The target is a DUF1292 domain-containing protein, and the binder is a 112-residue nanobody. The site combines strand residues of the target, including Phe4, Asn5, Lys7, Thr16, Thr18, Leu20 and Ile30, with loop residues such as Pro3, Phe32, Gly33, Leu61 and Pro62.

Target sequence: MDPFNIKTGFGEHEVTLTILPHENGYYKVIYFGGVLGAVRYENDTDLWEVVPPEEVEAGDLPLYQDDLSGDRLKIVLDEETVDEIGEEIEQMINQK

Starting nanobody: EVQLVESGGGLVQAGGSLRLSCVASGILSDNYVEAWYRQPPGNERDWVATIYDDEPQYADSVKGRFTVSRDNAKNTLYLQMNSLEPEDTATYYCWDAEHIIWGQGTLVTVSS

Co-folded model of the target and the binder:
Amino acid sequence: MDPFNIKTGFGEHEVTLTILPHENGYYKVIYFGGVLGAVRYENDTDLWEVVPPEEVEAGDLPLYQDDLSGDRLKIVLDEETVDEIGEEIEQMINQK
Amino acid sequence: EVQLVESGGGLVQAGGSLRLSCVASGILSDNYVEAWYRQPPGNERDWVATIYDDEPQYADSVKGRFTVSRDNAKNTLYLQMNSLEPEDTATYYCWDAEHIIWGQGTLVTVSS
């Protein structure tokens, strides 16, 4: 599956994340060209969860670095954010 | 196999403009993601801009000054750089997510 963008909302703000599917069955989450982390659907819990960092293959991309200027919305892969990202990924996978 | 070749770099005075090109050879899908990164001398590679389905994103440090665009008929990604500053000095690389490949880079030097 090719990489794709998703849009997710935070109150009245909307951010665009780039999703990079990995052959090991997880999805890298890219924000402003850097790796925030990765998410995976867990069949045992029926939930999307953060992939432990030690399981994520780094690849060639830099890790995400916070924007010190303060204009960029800060994204943390907490449970609500991961669930929303997972829903957007499912919509892309299940489109027809 | 796909290869990426950047060009258009050079020496320019602060306030000047340059346009970088990245020509792709080989077969690309219609929905790939392409990006520009840059590596300042002695530093790590930084993200500059990404384009997907003609929808651009930019690093805050270049927003309003740089424009990424694509000509699909020529398999070419462009980066228009205006109002260049000395801190824009770097080797600029294009990157293709579908094949996970980089170009060789093109050097941009901005003098004060």

Numbering runs sequentially along each chain and follows no antibody scheme. All structures here, and all verdicts on whether binding rises, falls or holds, come from computation rather than measurement. Each variant mutates the nanobody and is compared with the incumbent, the best design so far.

## Arginine at 29

What does Ser29Arg do in CDR1? Predicted binding is essentially unchanged, so the starting design remains the incumbent. Serine only grazes the target's Asp2, and arginine, despite its complementary charge, finds no lasting partner.

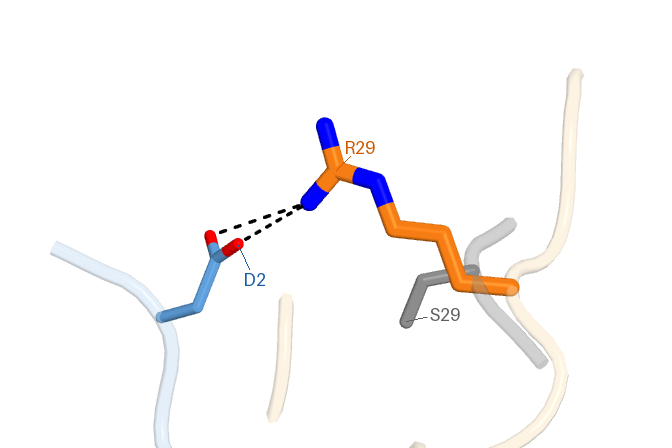
Ser29Arg near the target's Asp2, with the old side chain gray, the new one orange and target residues blue. Here and below, any dashes link polar atoms that lie close in one sampled model; the text counts only contacts that most of the models share.

## Positions 33 and 58

How does Val33Asn/Tyr58Trp fare across CDR1 and CDR2? It ranks about level and is not kept. Valine brushes the target's Pro3 and Thr18, whereas asparagine hydrogen-bonds to Asn5 and Thr18. Position 58 stays marginal. Among other shifts, the binder's Glu55 loses its salt bridge to the target's Lys7, so gains and losses may cancel.

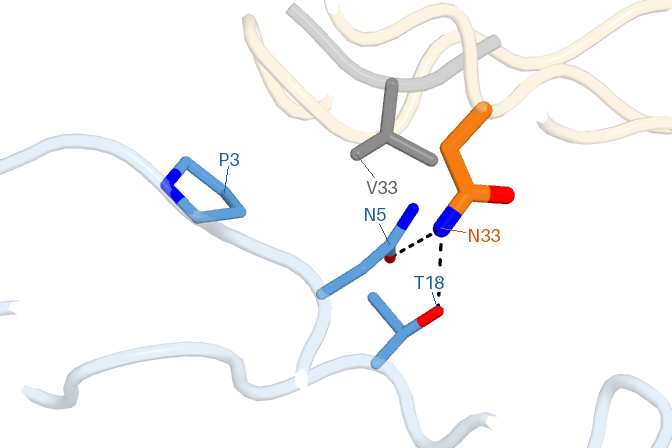
Val33Asn beside the target's Pro3, Asn5 and Thr18.

## Leucine at 33

What about Val33Leu alone? The modelled interface improves, and this variant becomes the incumbent. Leucine rests against the target's Thr18, which valine hardly reaches. The extra carbon probably closes a gap, and threonine's methyl group offers a suitable nonpolar partner.

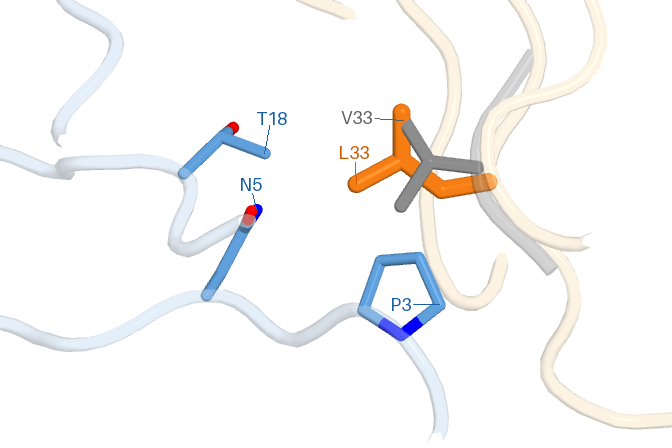
Val33Leu with the target's Pro3, Asn5 and Thr18.

## Histidine at 52

Can Tyr52His substitute one ring for another in CDR2? It ranks lower and is dropped. Tyrosine lies against the target's Phe4 and Asn5, and the smaller, more polar histidine may cover them less well. The variant has no reliable pose to confirm this.

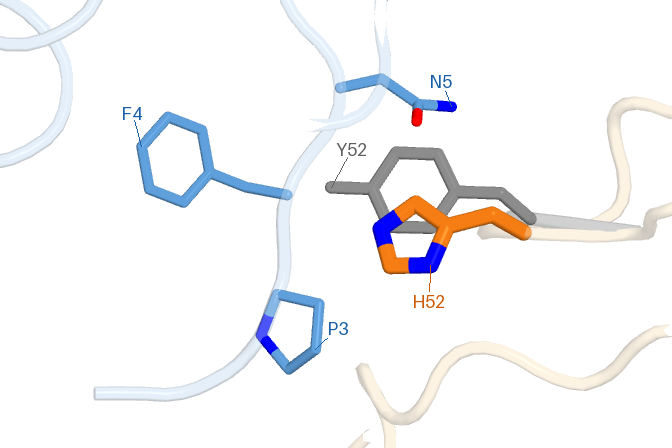
Tyr52His near the target's Pro3, Phe4 and Asn5.

## Glutamate at 57

What happens when Gln57Glu adds a charge to CDR2? Predicted binding is much weaker, and the incumbent stays. Glutamine sits against the target's Thr16. The glutamate variant cannot be placed with confidence, so contacts do not explain the loss.

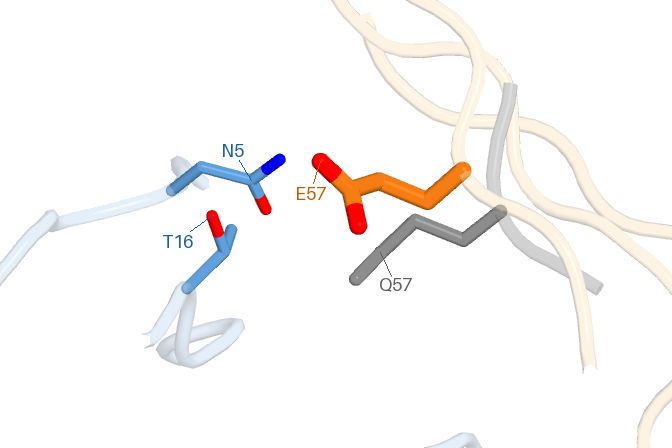
Gln57Glu near the target's Asn5 and Thr16.

## Positions 33 and 52

What follows from Leu33Ala/Tyr52Gln? The pair is expected to hurt and is discarded. Alanine gives up leucine's contact with the target's Thr18, while glutamine leaves Phe4 and Asn5 and merely skims Thr16. The binder shifts, gaining some contacts but losing framework packing against the target's Leu61 and Gly33, along with the Lys7 salt bridge. Either smaller side chain could be responsible.

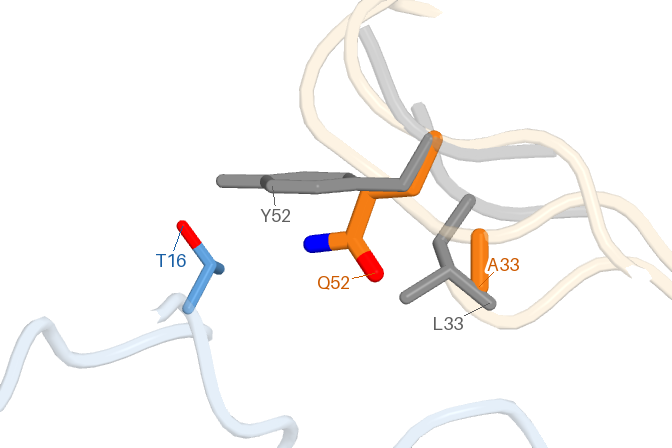
Tyr52Gln/Leu33Ala with the target's Thr16, the old binder overlaid on the new pose.

## Positions 33 and 98

How does Leu33Met/Glu98Gly compare? It ranks lower and is set aside. In CDR3, glycine removes a negative charge near the target's Asp2, which looks sensible, but makes only faint contact with Pro3. Methionine meanwhile loosens the contact with Thr18. Poorer packing may outweigh any relief of repulsion, though the two effects cannot be separated.

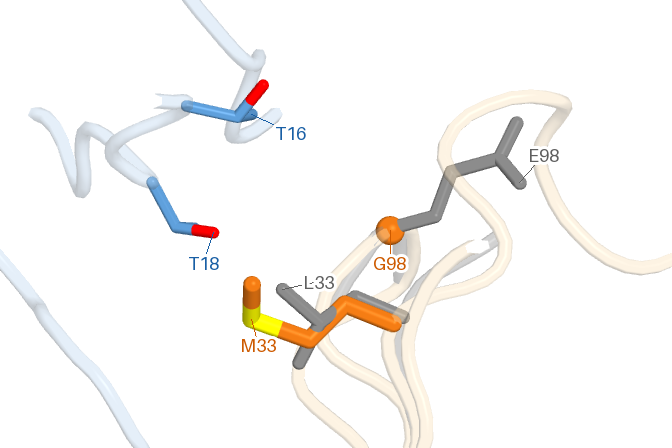
Leu33Met/Glu98Gly with the target's Thr16 and Thr18, the old binder overlaid on the new pose.

## Positions 53 and 100

What comes of Asp53Gly/Ile100Glu, in CDR2 and CDR3? Predicted binding is stronger, and both mutations join Leu33 in the incumbent. Neither original residue holds a steady target contact, nor does the new glycine. Glu100 forms a salt bridge with the target's Lys28, while the binder's Trp102 loses a hydrogen bond to the target's Asp60. The charge pair is a plausible cause, but Gly53 could contribute by removing a charge or freeing the loop.

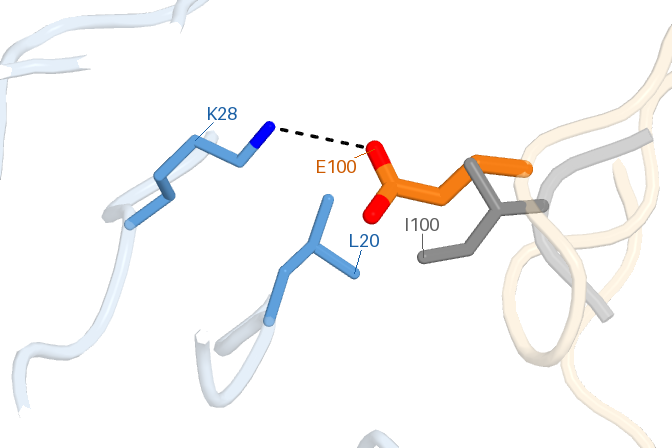
Ile100Glu with the target's Leu20 and Lys28.

## Aspartate at 52

How is Tyr52Asp received on this background? It ranks far lower and is rejected. No dependable pose emerges, but a short carboxylate is presumably a poor replacement for a broad ring against the target's Phe4 and Asn5.

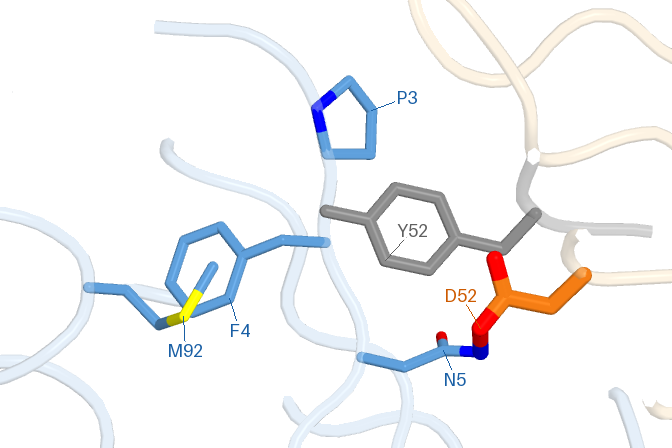
Tyr52Asp near the target's Pro3, Phe4, Asn5 and Met92.

## Arginine at 52

And the opposite charge, Tyr52Arg? This too is predicted to be very harmful, so tyrosine stays. The pose is again uncertain. Since both charges fare badly, losing the ring against the target's Phe4 and Asn5 seems more important than the sign of the charge.

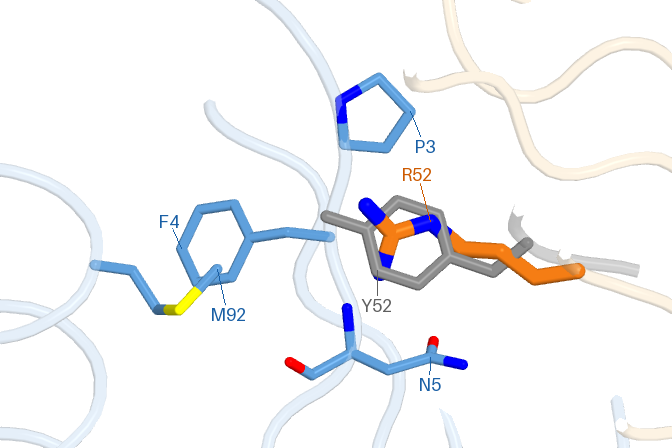
Tyr52Arg near the target's Pro3, Phe4, Asn5 and Met92.

## Returning to 29

Does Ser29Arg behave differently in the current incumbent? It is predicted to be harmless but no help, and is not adopted. Arginine, like serine, only brushes the target's Asp2. An opposite charge nearby does not guarantee a salt bridge.

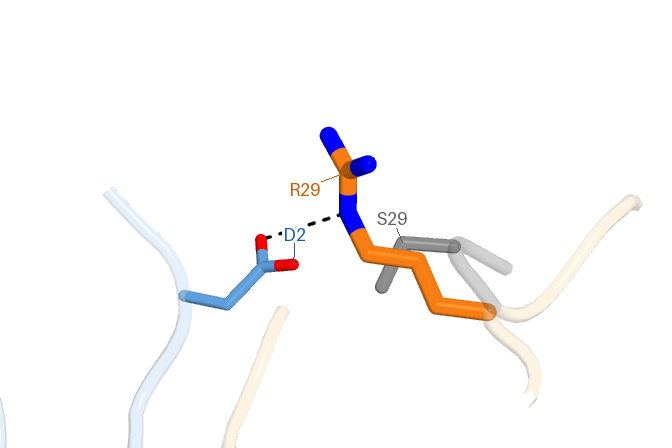
Ser29Arg beside the target's Asp2.

## Tyrosine at 57

What does a ring bring in Gln57Tyr? Predicted binding is far weaker, and glutamine is retained. Tyrosine may be too bulky for glutamine's place against the target's Thr16, although without a trustworthy pose that remains a guess.

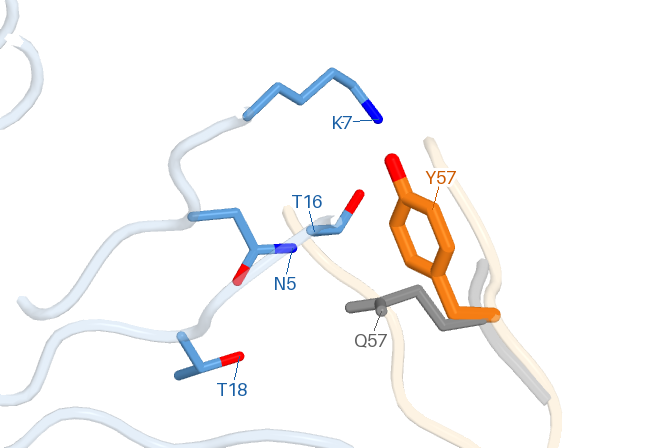
Gln57Tyr with the target's Asn5, Lys7, Thr16 and Thr18, the variant overlaid on the earlier design's pose.

## Returning to 57

What does Gln57Glu do now that Gly53 and Glu100 are present? It ranks about the same as the incumbent, which stays. Glutamate keeps glutamine's packing against the target's Thr16 and adds a hydrogen bond to it, but the binder's Glu55 loses its bridge to Lys7. The contrast with the earlier steep drop suggests that background matters, perhaps because the binder's nearby Asp53 charge is gone.

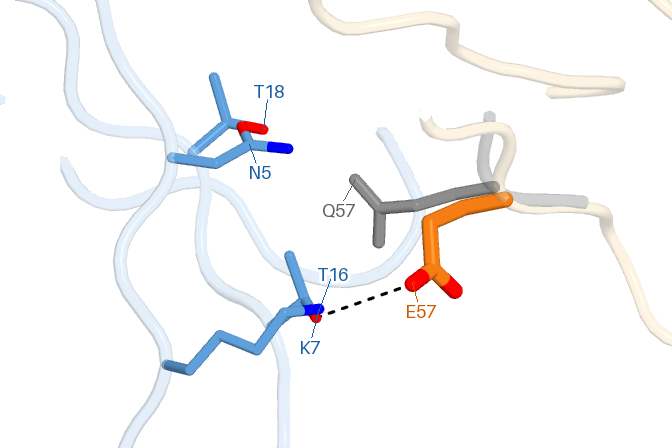
Gln57Glu with the target's Asn5, Lys7, Thr16 and Thr18.

## Positions 52 and 95

What if Tyr52Phe/Trp95Phe trims two aromatics? The modelled interface deteriorates sharply, and neither mutation is kept. Phe52 retains the target's Asn5 but trades Phe4 for Thr16 and Thr18. In CDR3, Phe95 holds the target's Leu61 but loses tryptophan's reach to Leu20. The binder's Leu33 also loses contact with Pro3 and Phe4. The missing hydroxyl, the smaller ring at 95, or both may be to blame.

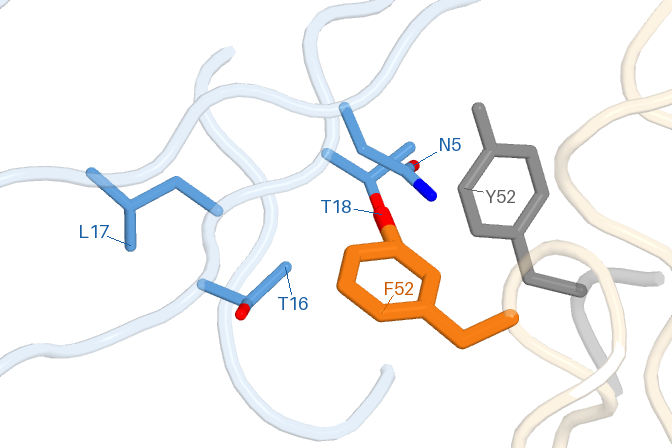
Tyr52Phe with the target's Asn5, Thr16, Leu17 and Thr18, the old binder overlaid on the new pose.

## Positions 52 and 97

Where does Tyr52Leu/Ala97Phe land? It ranks below the incumbent and is not taken up. Leu52 keeps the target's Asn5 but loses Phe4. In CDR3, Phe97 extends alanine's contact with Pro3 to Ile30 and Leu61, while the binder's Trp95 exchanges the target's Leu20 for its Asp60. One mutation could be masking the other's effect.

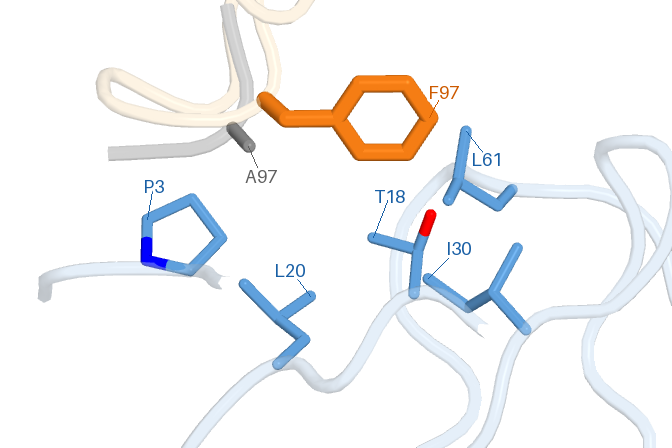
Ala97Phe, in the variant with Tyr52Leu, among the target's Pro3, Thr18, Leu20, Ile30 and Leu61.

## Phenylalanine at 97

What does Ala97Phe do with Tyr52 left in place? It is expected to help and becomes the incumbent. Where alanine meets only the target's Pro3, the ring also reaches Thr18, Ile30 and Leu61, probably filling a largely hydrophobic space. The gain comes even though the binder's Trp95 loses Leu20 and Glu100 loses its bridge to Lys28. This points to Tyr52Leu as the liability in the previous pair.

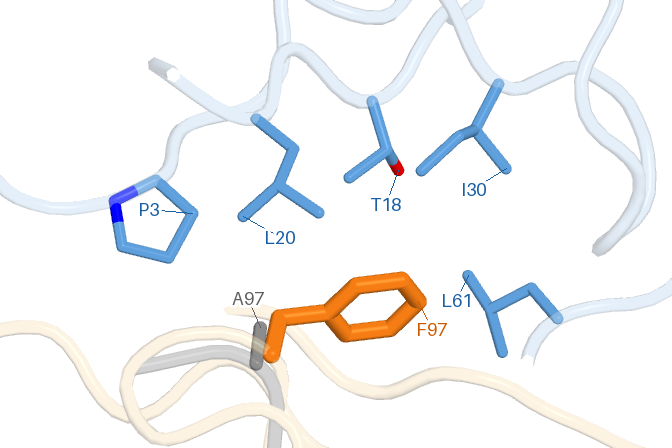
Ala97Phe among the target's Pro3, Thr18, Leu20, Ile30 and Leu61.

## The resulting design

The best design carries Val33Leu/Asp53Gly/Ile100Glu/Ala97Phe. It ranks far above the start, with moderate confidence in its predicted interface.

Final nanobody: EVQLVESGGGLVQAGGSLRLSCVASGILSDNYLEAWYRQPPGNERDWVATIYGDEPQYADSVKGRFTVSRDNAKNTLYLQMNSLEPEDTATYYCWDFEHEIWGQGTLVTVSS

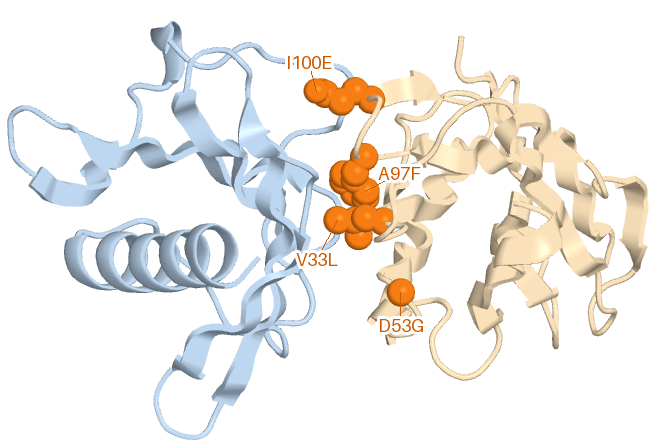
The whole final complex, with the target pale blue, the binder pale orange and side chains that differ from the start as orange spheres.

## What this target wants

The predictions favor well-fitted nonpolar side chains over the target's Pro3, Thr18, Ile30 and Leu61, supplied by the binder's Leu33 and Phe97. They favor tyrosine at binder position 52, against the target's Phe4 and Asn5, and a side chain of glutamine's size at 57, against Thr16. Trp95 is worth retaining near the target's Leu61, though it was never changed alone. Gly53 and Glu100 are favored as a pair, but Glu100 ends up against the target's Leu20, so its salt bridge appears dispensable.

Other contacts in the final model come from positions never mutated. The binder's Tyr37, Trp47 and Trp102 cover the target's loops around Phe32, Gly33 and Leu61, while its Glu55 and Asp60 pair with the target's Lys7 and Arg72.

The predictions argue against replacing Tyr52, especially with a charged residue, and against tyrosine at 57. Glutamate at 57 is neutral at best, and arginine at 29 adds nothing. Alanine and methionine at 33 appear only in lower-ranked pairs, so leucine is the best-supported choice there.